Mutating a Nanobody Against a Rhodanese-like Domain

The target is the rhodanese-like domain-containing protein from a Saprospiraceae bacterium. The nanobody covers a surface where arginine-rich helices and a greasy patch meet an aromatic loop. All structures and outcomes here are computed: each verdict condenses how a structure prediction model sees the interface, and none is a laboratory measurement.

Target sequence: MDSTCVIPRWQLLKQDLINLDADAFLQAVEQHKNAVLLDVRTKQEFDSGSLPGAKHLNYFSYSFLDELEQLDRSRTYFLFCRTGRRSVRAGILMKNWGFQKLVHLDGGLTALPKSLADL
Starting nanobody sequence: QVQLVESGGGVVQPGRSLRLSCAASGSTDSIDAMGWYRQAPGKQRELVASIPLEDGSTNYADSVKGRFTISRDNSKNTMYLQMNSLKPEDTAVYYCYAIVFDDEDIYDVQRNNYWGQGTQVTVSS

The two are predicted to dock like this:
Amino acid sequence: MDSTCVIPRWQLLKQDLINLDADAFLQAVEQHKNAVLLDVRTKQEFDSGSLPGAKHLNYFSYSFLDELEQLDRSRTYFLFCRTGRRSVRAGILMKNWGFQKLVHLDGGLTALPKSLADL
Amino acid sequence: QVQLVESGGGVVQPGRSLRLSCAASGSTDSIDAMGWYRQAPGKQRELVASIPLEDGSTNYADSVKGRFTISRDNSKNTMYLQMNSLKPEDTAVYYCYAIVFDDEDIYDVQRNNYWGQGTQVTVSS
């Protein structure tokens, strides 16, 4: 990269994940019947609306790592939060813990059309 | 390493207010979120409120919504809990906590919890 810019650390971490844009992410979710759609936002954010069928796991909960440890690591996980910052960090943690089938929504819910984000 | 120091606890009558403070020191640039948990005798530690430092929204336990307000002072790495309309069931030790994400090694990232030593809040009639 020839230009001088400051890239937030979490966006560098994102490069270690499989990232899909909004259209590709939603299409991949439809194609994977046994996948877990994982919303890592706060409970208040989740209660105000999420993607249909999403499982909630608050990244900021003190028990977050204990809850991750209970998940089936053989399943496919589609990860998202509001902008991607929390879900990238969750994804890297899960990858380091042996989850092998992880897909991240690039840009988070803010990358979706508003009508979809309000479901 | 992060160190957390709580202050502001005490004994108050029902209906009164207290303001708790939590000062963070050490490697504070790595803090993702801060918050308060409380533990009454014989009960499990429970979430009271949390505040993300960048992304997300404040979160409150249902039992304190509308009465408690969490806030922070960016310039001093200090978090506050304003507790209004206190009830006897709010009696507990209140713990400040912080969540830290350490990504110095991308192949061994760490997400750690840090706790203060707690401050007693007693609401007695």

Numbering runs sequentially along each chain, not by an antibody scheme. The target's helices supply Arg9, Arg85, Arg86 and Arg89, with Leu13, Ile92 and Leu93 forming nonpolar ground; its loop from Tyr59 to Tyr62 adds aromatic rings and exposed backbone. In the starting model, binder acids Asp32, Glu54, Asp55 and Asp103 face the arginines, Phe101 covers the nonpolar ground, and Arg111 and Asn113 hydrogen-bond to the loop's backbone. Each mutant below is compared with the baseline, the best design so far.

Mutant 1. A33L/D105N, in CDR1 and CDR3, is predicted to be beneficial and becomes the baseline. Ala33 packs on the target's Phe60, and Leu33 does the same; position 105 has no steady target contact before or after. Leucine's larger nonpolar side chain probably suits the aromatic ring better, though the pair was tested together.

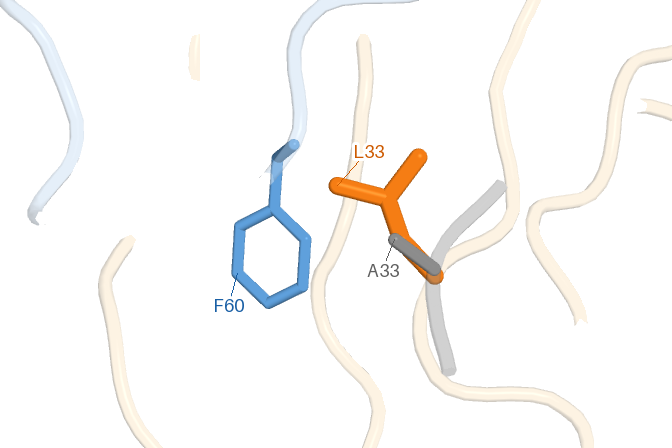
A33L beside the target's Phe60, with the old side chain gray, the new one orange and the target residue blue. Here and below, any dashes link polar atoms that lie close in one sampled model; some don't hold up in repeat predictions, and the text doesn't count them.

Mutant 2. D32E/T58L/I106L/V109P, spread over all three CDRs, is predicted to be beneficial and becomes the new baseline. Glu32 keeps Asp32's hydrogen bond to the target's Tyr59 and salt bridge with Arg89, and adds packing on Tyr59 and Phe60. Leu106 still packs on Leu13 and now reaches Arg9 and Leu12, while Pro109 trades Leu93 for Leu13 and keeps Ile92. Leu58 loses a faint touch on Gln44, and the binder's Asp103 no longer packs on Leu13. Glutamate's extra length may help it reach the loop, but no single mutation can be credited.

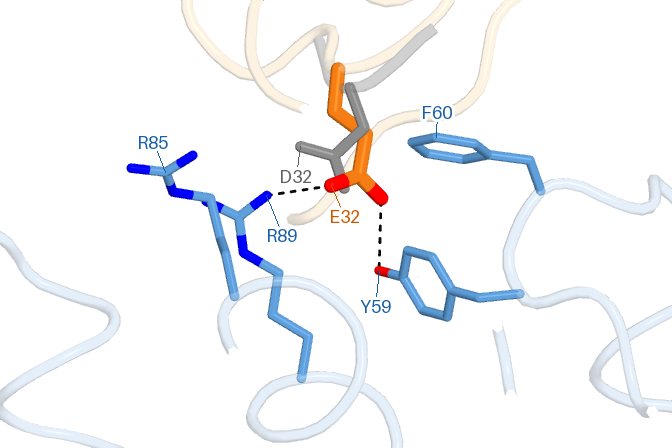
D32E near the target's Tyr59, Phe60, Arg85 and Arg89.

Mutant 3. E32I/E54H, in CDR1 and CDR2, is predicted to be strongly deleterious, so the baseline stands. In the baseline, Glu32 bonds to the target's Tyr59 and Arg89, and Glu54 forms a salt bridge with Arg85. The model finds no reliable placement for the mutant, so there are no new contacts to compare. A likely reason is that both mutations remove negative charge opposite arginines.

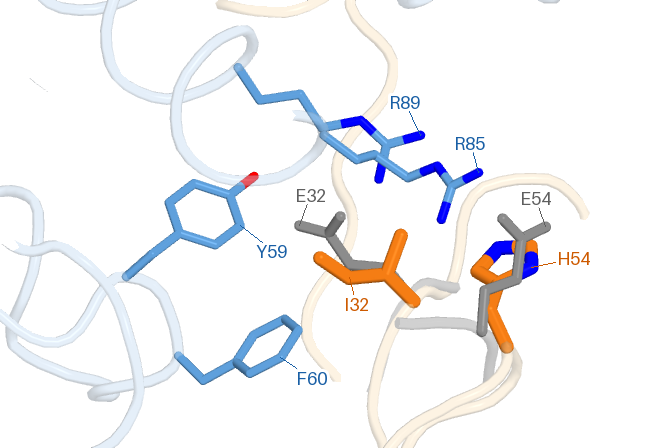
E32I and E54H laid onto the earlier design's pose, near the target's Tyr59, Phe60, Arg85 and Arg89.

Mutant 4. With L33S/V100A/Y107L/D108L, in CDR1 and CDR3, the change is predicted to be deleterious, and the baseline is kept. Ser33 still packs on the target's Phe60, and position 100 has no steady contact either way. Leu107 loses the backbone hydrogen bond to Asn96, Leu108 loses a slight touch there, and the binder's Glu104 loses its backbone hydrogen bond to Arg9. Serine, smaller and more polar than leucine, is probably a poorer partner for Phe60, but the four mutations are not separated.

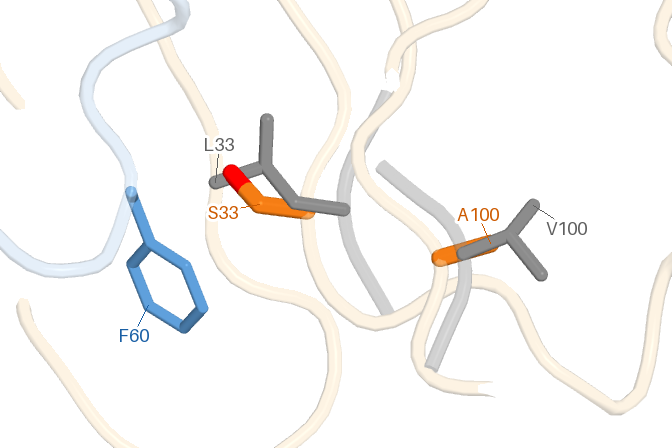
L33S and V100A, with the target's Phe60.

Mutant 5. L33S/D55E, in CDR1 and CDR2, is predicted to be deleterious; the baseline is unchanged. Ser33 again stays on the target's Phe60. Glu55 keeps Asp55's hydrogen bond to Thr83 and salt bridge with Arg86, and adds packing on both. Elsewhere, Glu54 gains a salt bridge with Arg89 and Ser57 a hydrogen bond to Thr42. These contacts do not explain the decline. L33S is common to this mutant and the last, which makes it a suspect, not a proven cause.

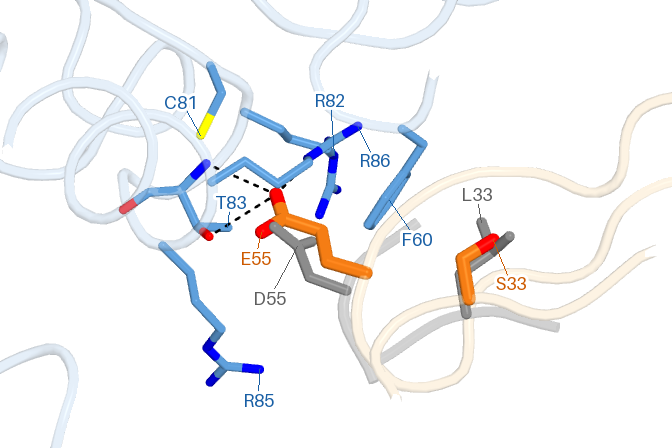
D55E and L33S, with the target's Phe60, Cys81, Arg82, Thr83, Arg85 and Arg86.

Mutant 6. G56V/I99V/F101L/D108I, in CDR2 and CDR3, is predicted to be strongly deleterious, and the baseline remains. Before mutation, Phe101 packs on the target's Leu13, Arg89 and Leu93, Ile99 packs on Phe60, and Gly56 and Asp108 make only slight contacts. Afterwards the model cannot place the binder with confidence. Losing the aromatic ring at 101 may contribute, since it fills the largest contact of the four.

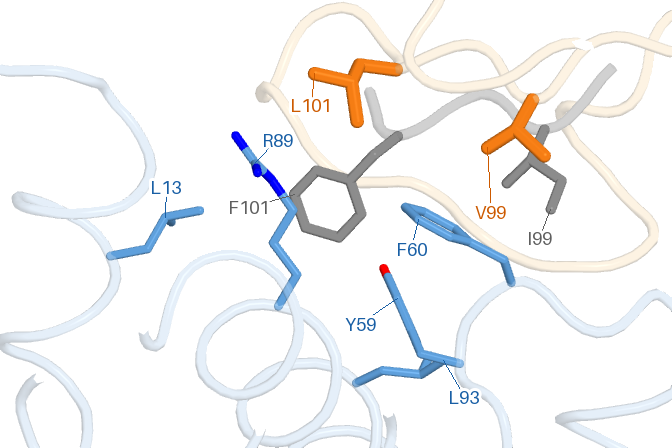
F101L and I99V, with the target's Leu13, Tyr59, Phe60, Arg89 and Leu93.

Mutant 7. L33D/F101W/Y107A/N113G, in CDR1 and CDR3, is predicted to be strongly deleterious, leaving the baseline in place. Asp33 stays on the target's Phe60 and gains a salt bridge with Arg85, and Trp101 keeps all of Phe101's partners. Ala107, however, loses the backbone hydrogen bond to Asn96, and Gly113 loses both the hydrogen bond to Tyr62's backbone and the packing on Tyr62. Glycine has no side chain to replace asparagine's contacts, which may account for part of the drop.

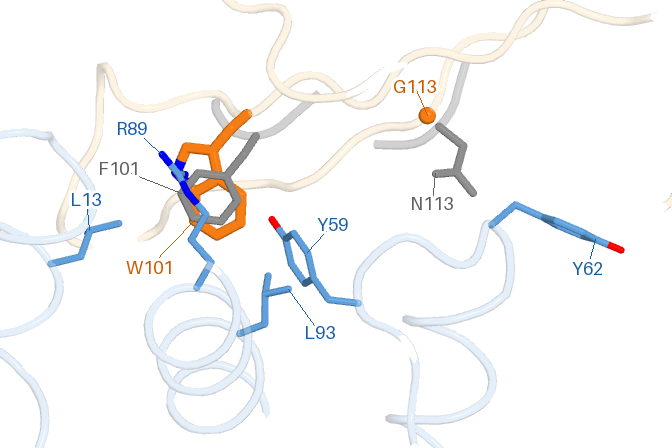
F101W and N113G, with the target's Leu13, Tyr59, Tyr62, Arg89 and Leu93.

Mutant 8. D103N/L106S, both in CDR3, is predicted to be deleterious, and the baseline holds. Asp103 anchors the target's Arg9 through a salt bridge, packing and a backbone hydrogen bond; Asn103 retains only slight contact. Ser106 gives up Leu106's packing on Arg9, Leu12 and Leu13. The likely reason is lost charge at 103 and lost nonpolar surface at 106, in shares that cannot be divided.

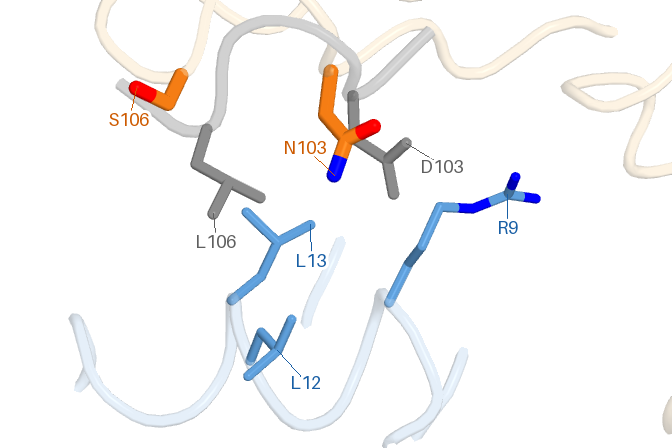
D103N and L106S, with the target's Arg9, Leu12 and Leu13.

Mutant 9. P52I/I99P, in CDR2 and CDR3, is predicted to be beneficial and becomes the baseline. Ile52 packs on the target's Phe60 as Pro52 did, while Pro99 only grazes that ring. Leu58 gains a backbone hydrogen bond to Gln44, but Asp55 loses its bonds to Thr83 and Arg86, and Tyr107 its backbone hydrogen bond to Asn96. The contacts do not explain the gain.

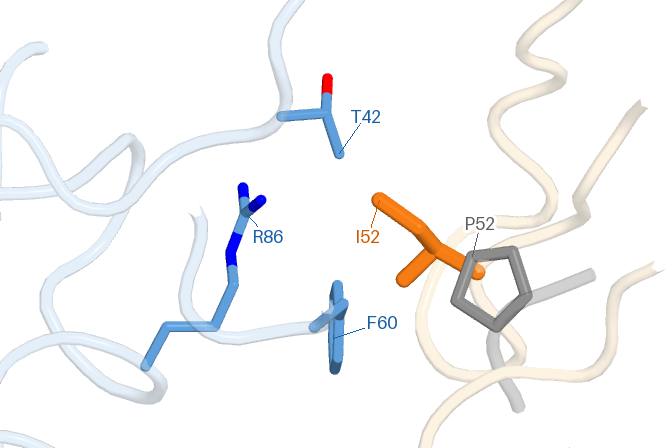
P52I, with the target's Thr42, Phe60 and Arg86.

Mutant 10. E104R/D108K, both in CDR3, is predicted to be neutral, so the baseline is retained. Glu104's backbone hydrogen bond to the target's Arg9 fades to a slight contact, and Lys108 loses Asp108's light touch on Asn96. Neither old side chain made a strong contact of its own, which fits the small effect.

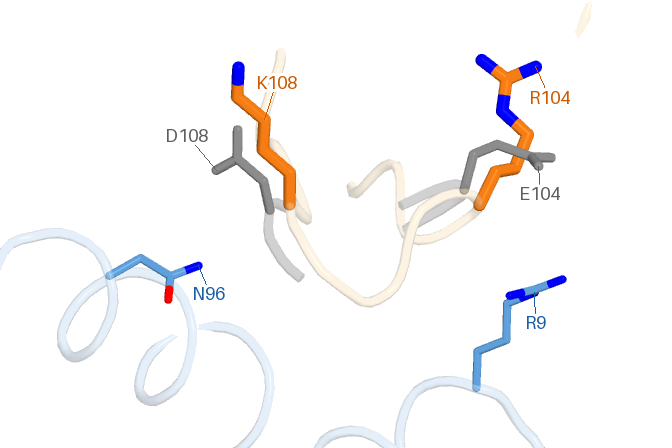
E104R and D108K, with the target's Arg9 and Asn96.

Mutant 11. Y107K/D108K, also in CDR3, is predicted to be neutral, and the baseline carries on. Lys107 makes a backbone hydrogen bond to the target's Asn96, where Tyr107 made only slight contact; Lys108 touches Asn96 as lightly as Asp108 did. Because that bond comes from the backbone, side-chain identity may matter little here.

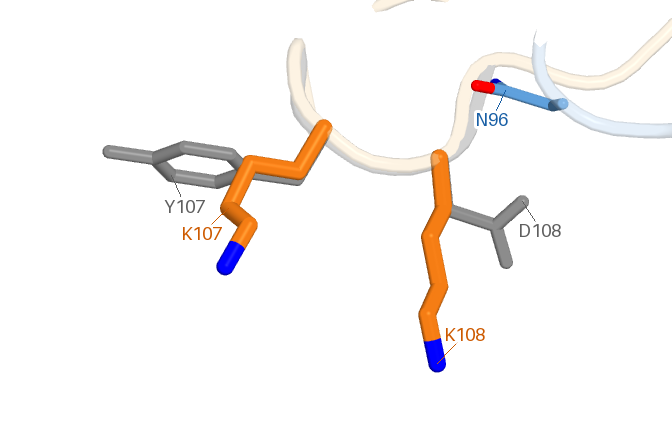
Y107K and D108K, with the target's Asn96.

Mutant 12. I52H/Y97H/Y107I/R111K, in CDR2 and CDR3, is predicted to be strongly deleterious, and the baseline is untouched. In the baseline, Ile52 packs on the target's Phe60, Tyr97 hydrogen-bonds to the backbone of Phe60 and Tyr62, and Arg111 does so to the backbone of Tyr59 and Ser61 while packing on Leu65 and Leu93. The mutant has no trustworthy pose. Lysine keeps arginine's charge but offers fewer hydrogen bonds, a possible part of the loss.

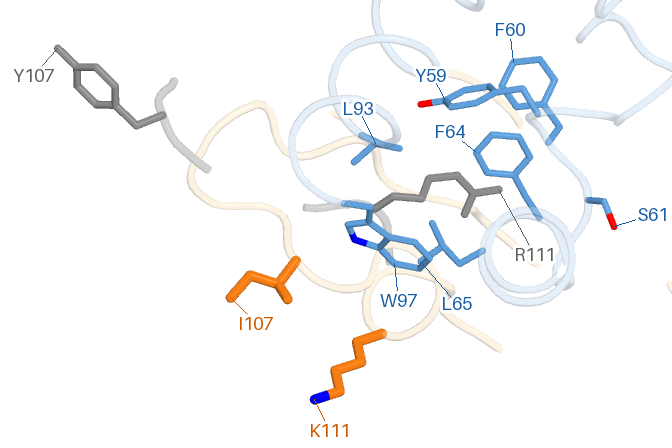
R111K and Y107I laid onto the earlier design's pose, with the target's Tyr59, Phe60, Ser61, Phe64, Leu65, Leu93 and Trp97.

Mutant 13. L106V/P109G, in CDR3, is predicted to be deleterious, so the baseline persists. Val106 loses the packing on the target's Arg9 and Leu13. Gly109 gives up Leu13 and Ile92 for a backbone hydrogen bond to Asn96, and Asp103 gains packing on Leu13. Both new side chains are smaller, and the lost nonpolar surface probably outweighs these gains.

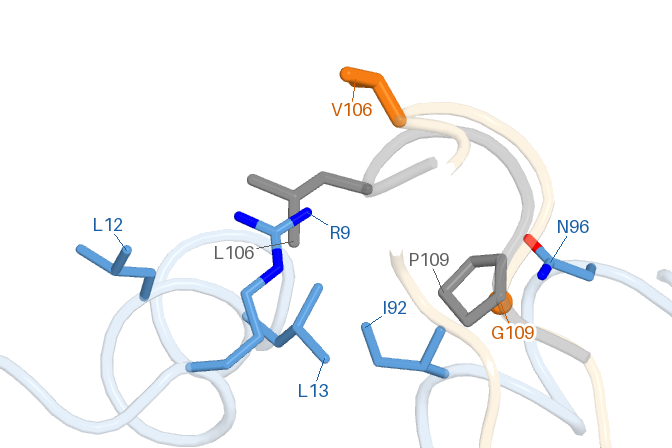
P109G and L106V, with the target's Arg9, Leu12, Leu13, Ile92 and Asn96.

Mutant 14. D55I/D103Q, in CDR2 and CDR3, is predicted to be strongly deleterious, and the baseline survives. Ile55 loses the salt bridge with the target's Arg82. Gln103 keeps the backbone hydrogen bond to and packing on Arg9, but not the salt bridge. Glu32 also loses its contacts with Tyr59. Removing two negative charges facing arginines is the likely reason.

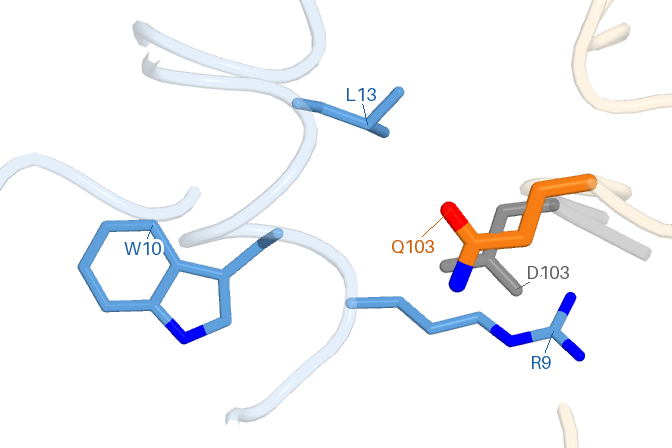
D103Q, with the target's Arg9, Trp10 and Leu13.

Mutant 15. Y97F/F101M, in CDR3, is predicted to be strongly deleterious, and the baseline is not replaced. Phe97 still packs on the target's Tyr62 but loses the hydrogen bonds to the backbone of Phe60 and Tyr62. Met101 holds Arg89 and Leu93 but drops Leu13. Phenylalanine lacks tyrosine's hydroxyl, which plausibly explains the lost bonds, though the share owed to each mutation is unknown.

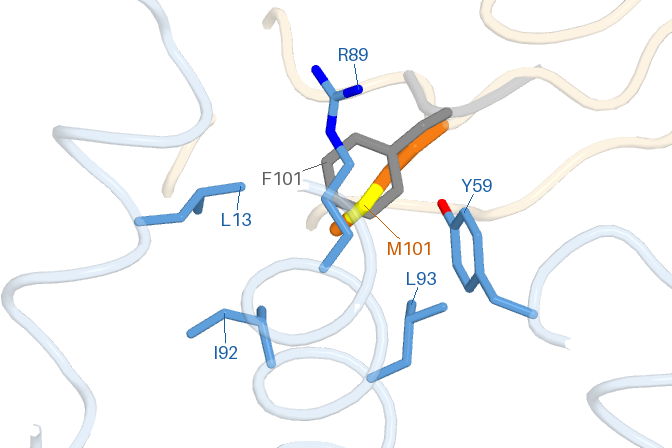
F101M, with the target's Leu13, Tyr59, Arg89, Ile92 and Leu93.

The best design overall is therefore mutant 9, which carries D32E, A33L, P52I, T58L, I99P, D105N, I106L and V109P. It is predicted to be a large improvement on the starting nanobody.

Final nanobody sequence: QVQLVESGGGVVQPGRSLRLSCAASGSTDSIELMGWYRQAPGKQRELVASIILEDGSLNYADSVKGRFTISRDNSKNTMYLQMNSLKPEDTAVYYCYAPVFDDENLYDPQRNNYWGQGTQVTVSS

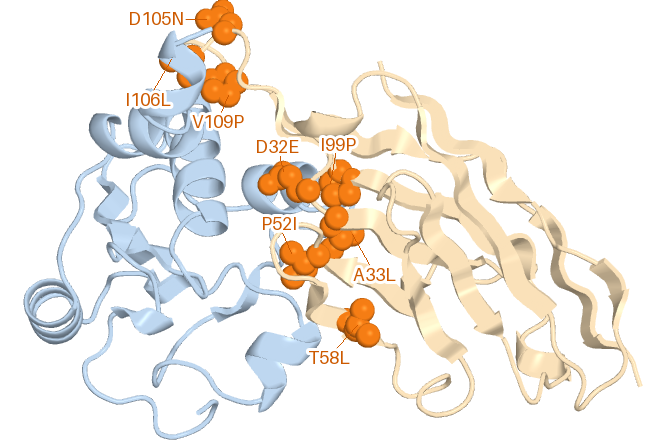
The whole final complex, with the target pale blue, the binder pale orange and the side chains that differ from the start shown as orange spheres.

What does this target want from a binder? The predictions favor negative charge facing its arginines: Glu32, Glu54, Asp55 and Asp103. Every mutant that removes charge at these positions declines, though always with a second mutation present. They also favor nonpolar side chains on Phe60, Leu13 and Ile92: Leu33, Leu106 and Pro109, where smaller or more polar replacements appear only in weaker mutants. Phe101 is best left alone, since leucine, tryptophan and methionine all occur in strongly deleterious combinations. On the aromatic loop, Tyr97, Arg111 and Asn113 reach exposed backbone with their side chains, and the predictions favor keeping all three. Ile52 and Pro99 arrive together in a better design, for reasons the contacts leave open. Positions 104, 107 and 108 look more forgiving, at least toward the lysines and arginine tried there. What to avoid, then, is neutralizing the acids, shrinking the nonpolar contacts, or trading away the side chains that hold the loop's backbone.